Scientist: What surface does this minibinder cover on its target, a DUF985 domain-containing protein from Pseudomonadota?

The target sequence is: MNTPTAEALIQRLKLQPHPEGGYFRQTWVAKAKDGTRPAGTCIYFLLKAGENSHWHRVDAVEIWHYYAGAPLILSLSETDGGPARDVILGPDFAQGQEPQRIVPKGVWQAARSTGDYTLVGCTVSPGFRFEGFELAPVGFDIARA

The starting binder is: SARRRRLIRESRRKAREYREKAEEKKYAMDNGDPTEFDREWYKLLLKISKEFQDYADELARMQ

This is the structural model for those sequences.
């Protein structure tokens, strides 16, 4: 009846560790013919305090949808050299937050929660595929503006 | 340089970390009923491990 903990949500939603960081579960894959890429996919994604979604990029457009918890800082960069820009994913429009943020194809992205955790959905269109995912090497960090 | 040596160690550590994650996933798949998603997840973990190893090897190539 109180706000659930991150651990309770991870268990309830059956989330698993994600290679980029955090916890996830794929909830939907659009139907597609054999050998063709689905029109879209969707996951739950959860980041706890101190966890990062490390710099990564995907070969499709991704949309982050805020569901619960603290606001999340989403960092974006079109280039390896930056500068990166931060946007806030969250429910408080008066504070300049938005609950939905779009990441264009091939744009570097990273994320962190500003509190105990953030729960989001991530949709990818065309659908997420593992061969289109790239995690940045050690020491890769993009300076912010 | 000290920075290069640090990055080599860190990248090797990450390569081992992702290889261990891949081994855990493989064990779970061998002892369960793996989906195509599980197999692709395993392949991604191996790819990430190899990328970290290749980066460490690249940095160490200065002999």

Colleague: A largely hydrophobic one. The binder's second helix lies across target Pro19, Phe24, Phe130, Phe133 and Leu135, while its first helix meets loop residues Pro19 and Val138. However believable, the structures and binding effects here are all computed, not measured.

Scientist: The first round is W41F, in the second helix, where binder Trp41 rests against target Gln16, Phe24 and Phe130. What happens?

Colleague: It is superior by the score and becomes the template, the design that further mutations build on. Phe41 keeps those partners and adds target Pro19, whose contact with binder Leu45 passes to Ile48. The smaller ring may fit more comfortably.

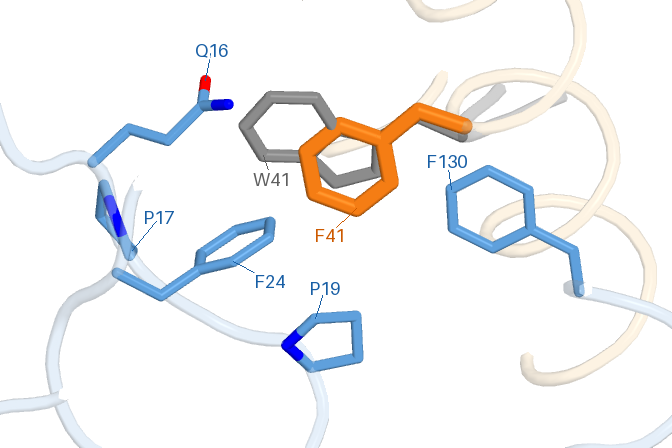
W41F, with the old side chain gray, the new one orange, and target Gln16, Pro19, Phe24 and Phe130 blue. Each close-up shows one of several predicted models, with close polar atoms joined by dashes; the discussion ignores those that don't recur across predictions.

Scientist: What about E40G with K47R? Binder Glu40 touches target Phe130, and Lys47 hydrogen-bonds to the backbone of target Phe133.

Colleague: The calculation favors the pair, and both carry forward. Gly40 only grazes Phe130, while Arg47 bonds to the backbones of Phe130 and Phe133. Arginine's branched tip suits such bridging, but neither mutation can be credited alone.

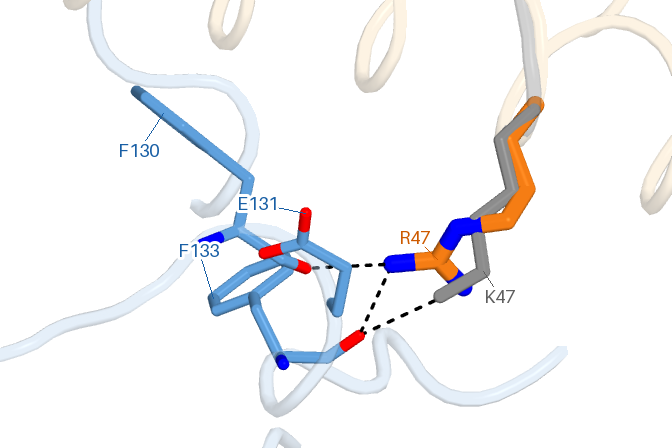
K47R beside target Phe130, Glu131 and Phe133.

Scientist: And L44E? Binder Leu44 sits against target Phe130 and Phe133.

Colleague: A large predicted loss, so leucine stays. No reliable binding pose emerges, probably because burying a charge against aromatic rings is costly.

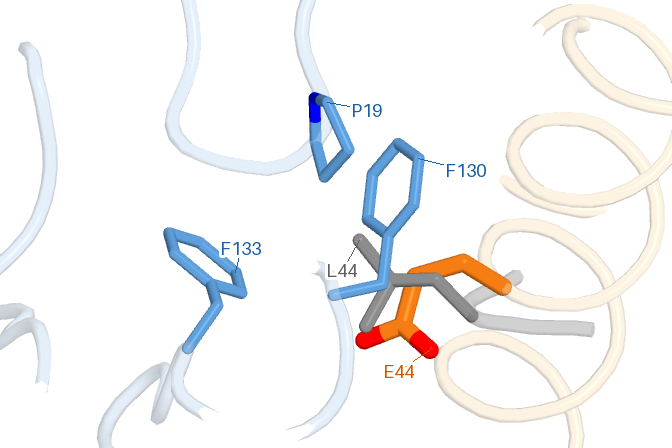
L44E with target Pro19, Phe130 and Phe133.

Scientist: One turn along, binder Ile48 contacts target Pro19 and Leu135. How does I48W fare?

Colleague: It is expected to hurt badly and is dropped. The binder cannot be placed with confidence; tryptophan may be too bulky for this space.

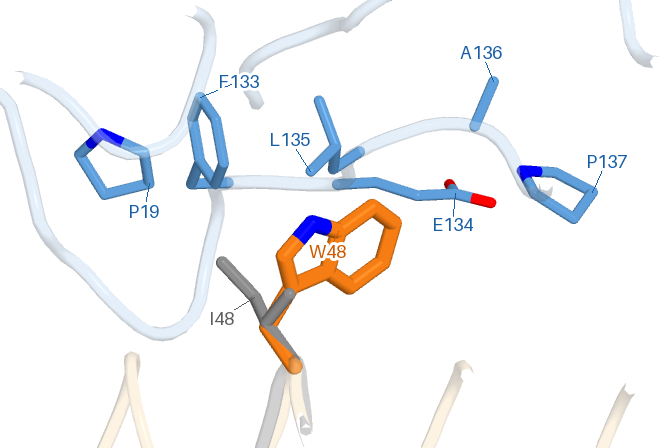
I48W laid onto the earlier design's pose, near target Pro19, Phe133, Leu135 and Pro137.

Scientist: What does F41L do, given that binder Phe41 meets target Gln16, Pro19, Phe24 and Phe130?

Colleague: It is predicted to be harmless but no better, so Phe41 remains. Leucine keeps all but Gln16, and binder Leu44 picks up target Pro19. An aromatic ring seems optional here.

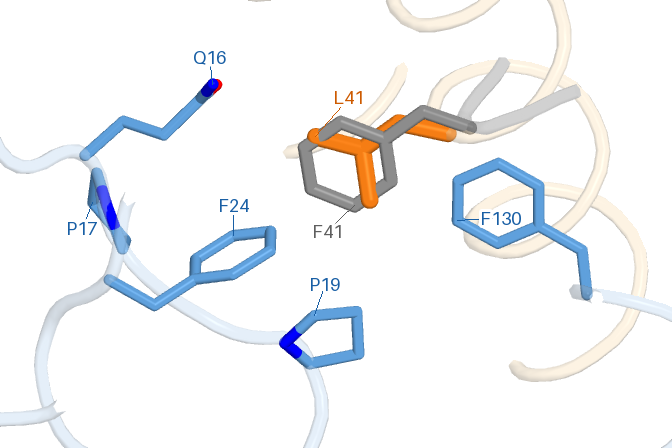
F41L among target Gln16, Pro19, Phe24 and Phe130.

Scientist: Take Y18I with G40W. Binder Tyr18, in the first helix, leans on target Pro19 and hydrogen-bonds to its backbone, while Gly40 hardly reaches target Phe130.

Colleague: The pair is strongly disfavored by the calculation and set aside. There is no trustworthy pose. Tryptophan might crowd Phe130, or isoleucine might suit the Pro19 loop poorly; this round cannot separate them.

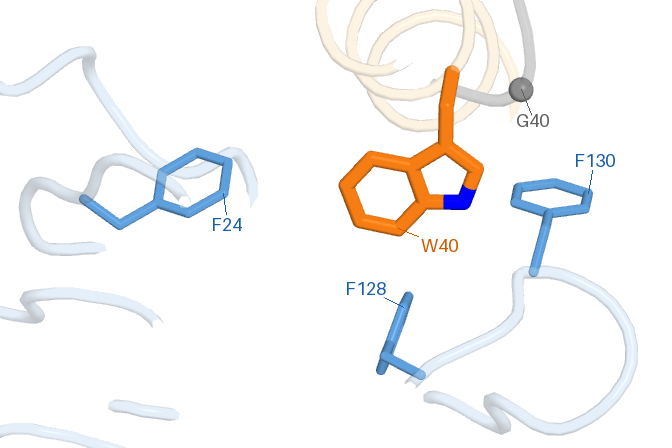
G40W near target Phe24, Phe128 and Phe130.

Scientist: And Y18F alone, removing the hydroxyl from that binder tyrosine beside target Pro19?

Colleague: It is predicted to be helpful and enters the template. Phe18 loses the hydrogen bond but touches target Pro19 and Leu135, and binder Ile48 gains target Phe133. The bond is apparently dispensable.

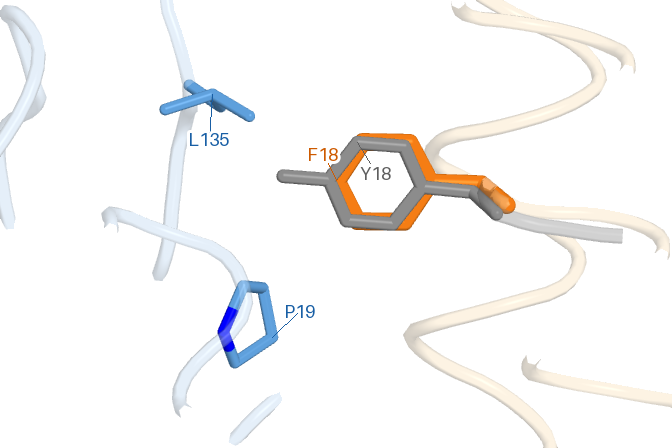
Y18F beside target Pro19 and Leu135.

Scientist: How about S11V with F18R? Binder Ser11 touches target Val138, and Phe18 has those Pro19 and Leu135 contacts.

Colleague: Far inferior by the score, so neither is kept. The pose becomes uncertain. A charge near those nonpolar target residues could be responsible, but so could valine crowding Val138.

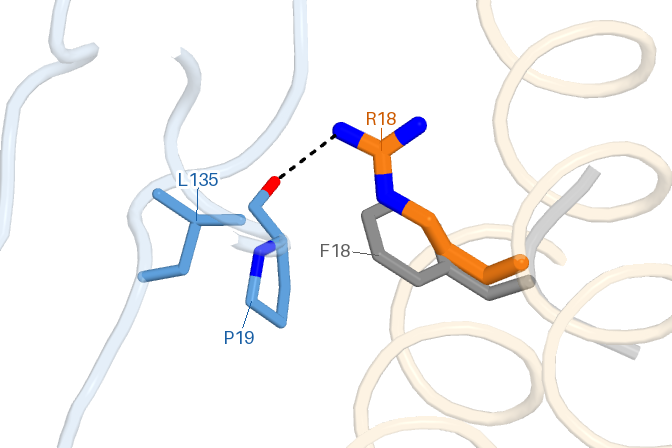
F18R with target Pro19 and Leu135.

Scientist: Now F41L with L44K. Binder Phe41 covers target Pro19, Phe24 and Phe130, and Leu44 lies against target Phe130 and Phe133.

Colleague: A predicted loss, leaving the template unchanged. Both new residues keep those partners, and binder Leu45 regains Pro19. Lys44 also hydrogen-bonds to the Phe130 and Phe133 backbones, while binder Arg47 loses its bonds to them. Since F41L alone is neutral in an earlier template, lysine is the likelier cause, perhaps by bringing charge onto the aromatic patch and displacing the arginine.

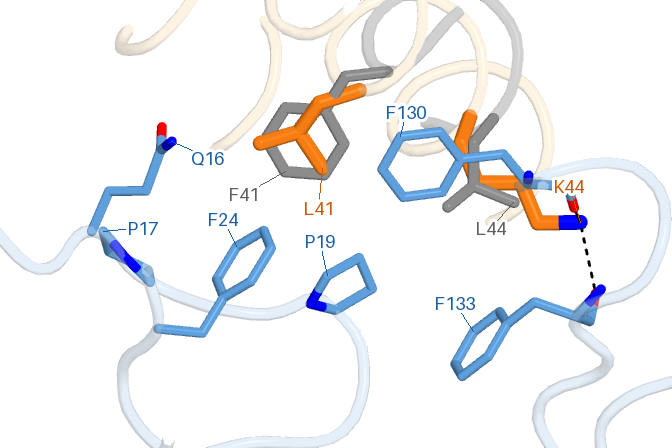
F41L and L44K among target Pro19, Phe24, Phe130 and Phe133.

Scientist: What of G40D, where the binder's glycine just brushes target Phe130?

Colleague: The calculation disfavors it, and glycine stays. Asp40 makes contact with Phe130, but binder Phe18 loses target Leu135 and binder Ile48 loses target Phe133. An acidic side chain here may unsettle packing elsewhere.

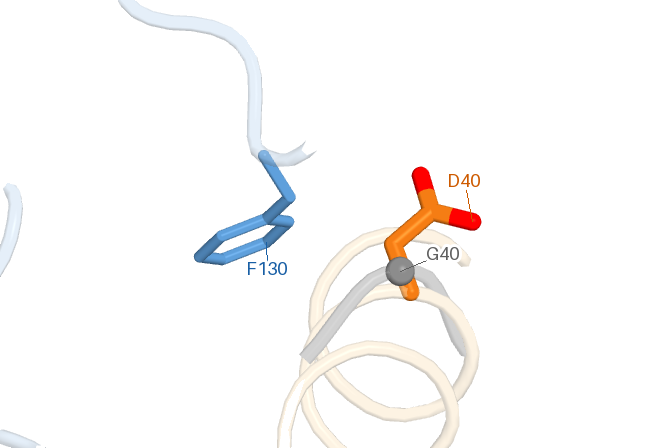
G40D next to target Phe130.

Scientist: Binder Glu10, in the first helix, touches target Val138. Does E10D matter?

Colleague: It is about level by the score and is not adopted. Aspartate still reaches Val138, so the extra length seems unnecessary.

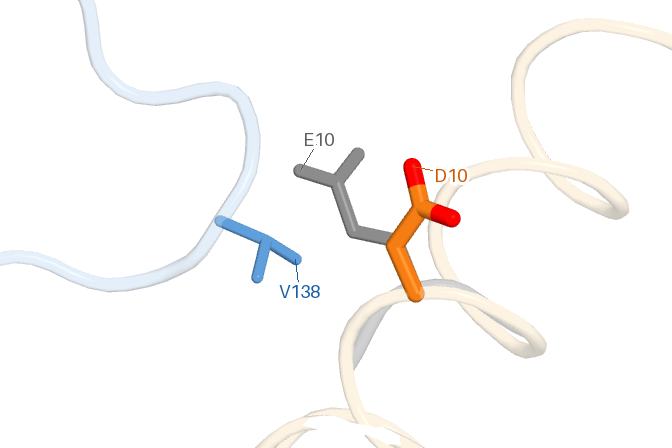
E10D next to target Val138.

Scientist: And F18T, replacing the binder ring that meets target Pro19 and Leu135?

Colleague: That is a predicted gain and becomes the template. Thr18 has no persistent target contact. Binder Leu45 regains target Pro19, but Ile48, Phe52 and Tyr55 lose target Phe133, Pro137 and Val138, respectively. These contacts do not explain the gain.

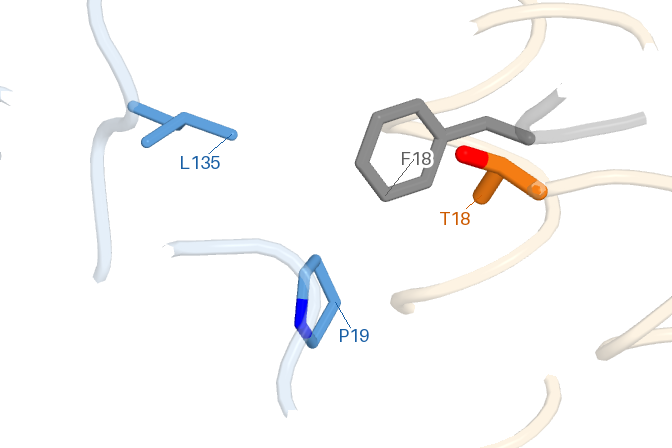
F18T near target Pro19 and Leu135.

Scientist: In the second helix, binder Tyr55 now rests on target Pro137. What about Y55F?

Colleague: It is expected to make little difference, so tyrosine stays. Phe55 touches both Pro137 and Val138, and the hydroxyl appears to contribute little.

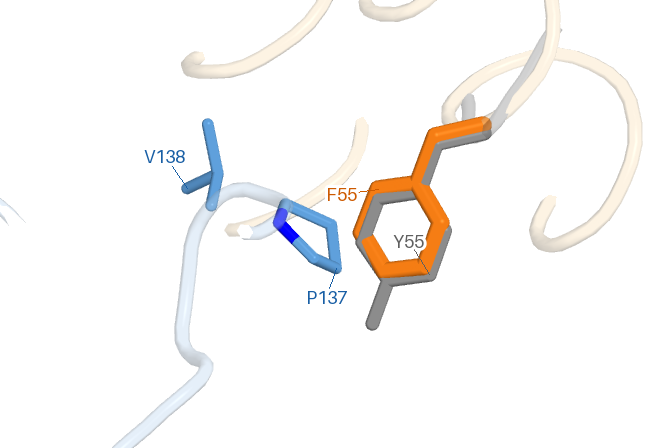
Y55F beside target Pro137 and Val138.

Scientist: Near the binder's N-terminus, Arg3 skims target Gly139. How does R3N compare?

Colleague: It is predicted to be harmless, without displacing the template. Asn3 makes no lasting target contact, and there is probably little to lose here.

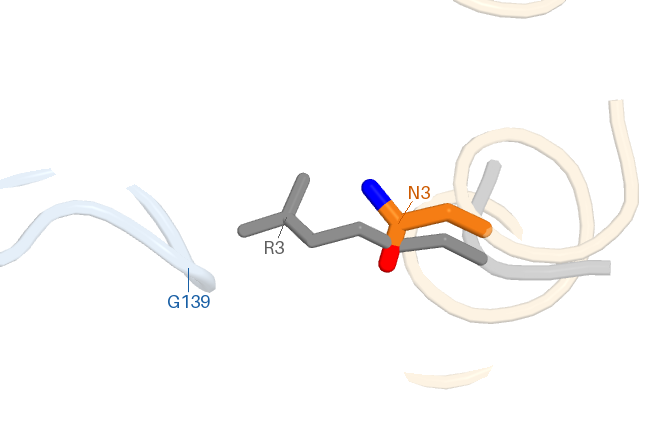
R3N near target Gly139.

Scientist: And R3M, changing that same binder arginine at the edge of target Gly139?

Colleague: The calculation is indifferent, and Arg3 remains. Methionine also finds no stable target contact, which suggests a peripheral position.

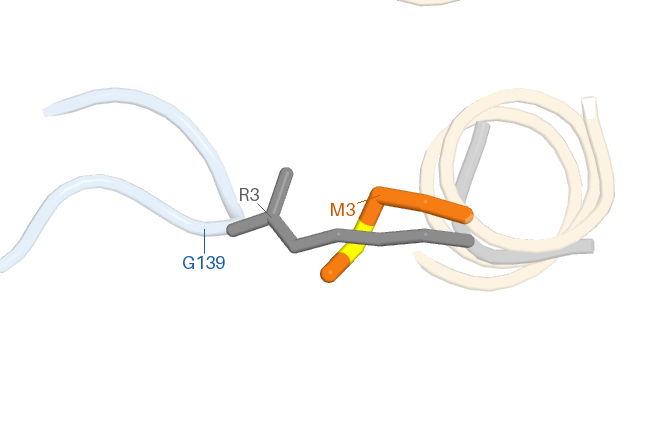
R3M near target Gly139.

Scientist: Binder Phe37, early in the second helix, lies against target Phe24, Gln26 and Phe130. What does F37I do?

Colleague: It is predicted to be very harmful and is discarded. Ile37 loses those partners and touches target Phe128 instead. A shorter, branched side chain presumably cannot replace the ring's broad face.

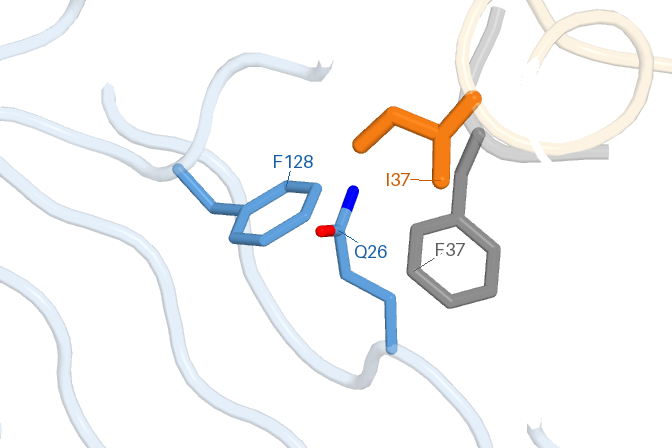
F37I with the old binder laid onto the new pose, near target Gln26 and Phe128.

Scientist: Which variant ranks highest overall?

Colleague: The one carrying Y18T, E40G, W41F and K47R. It is far superior to the start by the score, with a confidently predicted interface.

Its sequence is: SARRRRLIRESRRKARETREKAEEKKYAMDNGDPTEFDRGFYKLLLRISKEFQDYADELARMQ

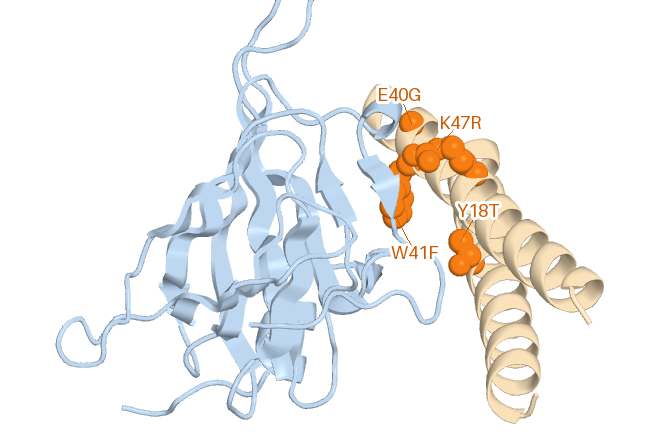
The whole final complex, with the target pale blue, the binder pale orange and side chains that differ from the start as orange spheres.

Scientist: So what does this target want from a binder?

Colleague: The predictions favor a hydrophobic face on the binder's second helix. That means Phe37 against target Phe24, Gln26 and Phe130, phenylalanine or leucine at 41, Leu44 against target Phe130 and Phe133, and Ile48 against target Pro19 and Leu135. Binder Phe52 and Tyr55 extend this face toward the target's Pro137 and Val138, and phenylalanine serves equally at 55.

They also favor binder Arg47, bonding to the target backbone, in combination with glycine at 40, and threonine over either aromatic residue tried at 18. Positions 3 and 10 tolerate the mutations tried. The calculation argues against a charge at 44, tryptophan at 48, aspartate at 40, and trading the ring at 37 for isoleucine.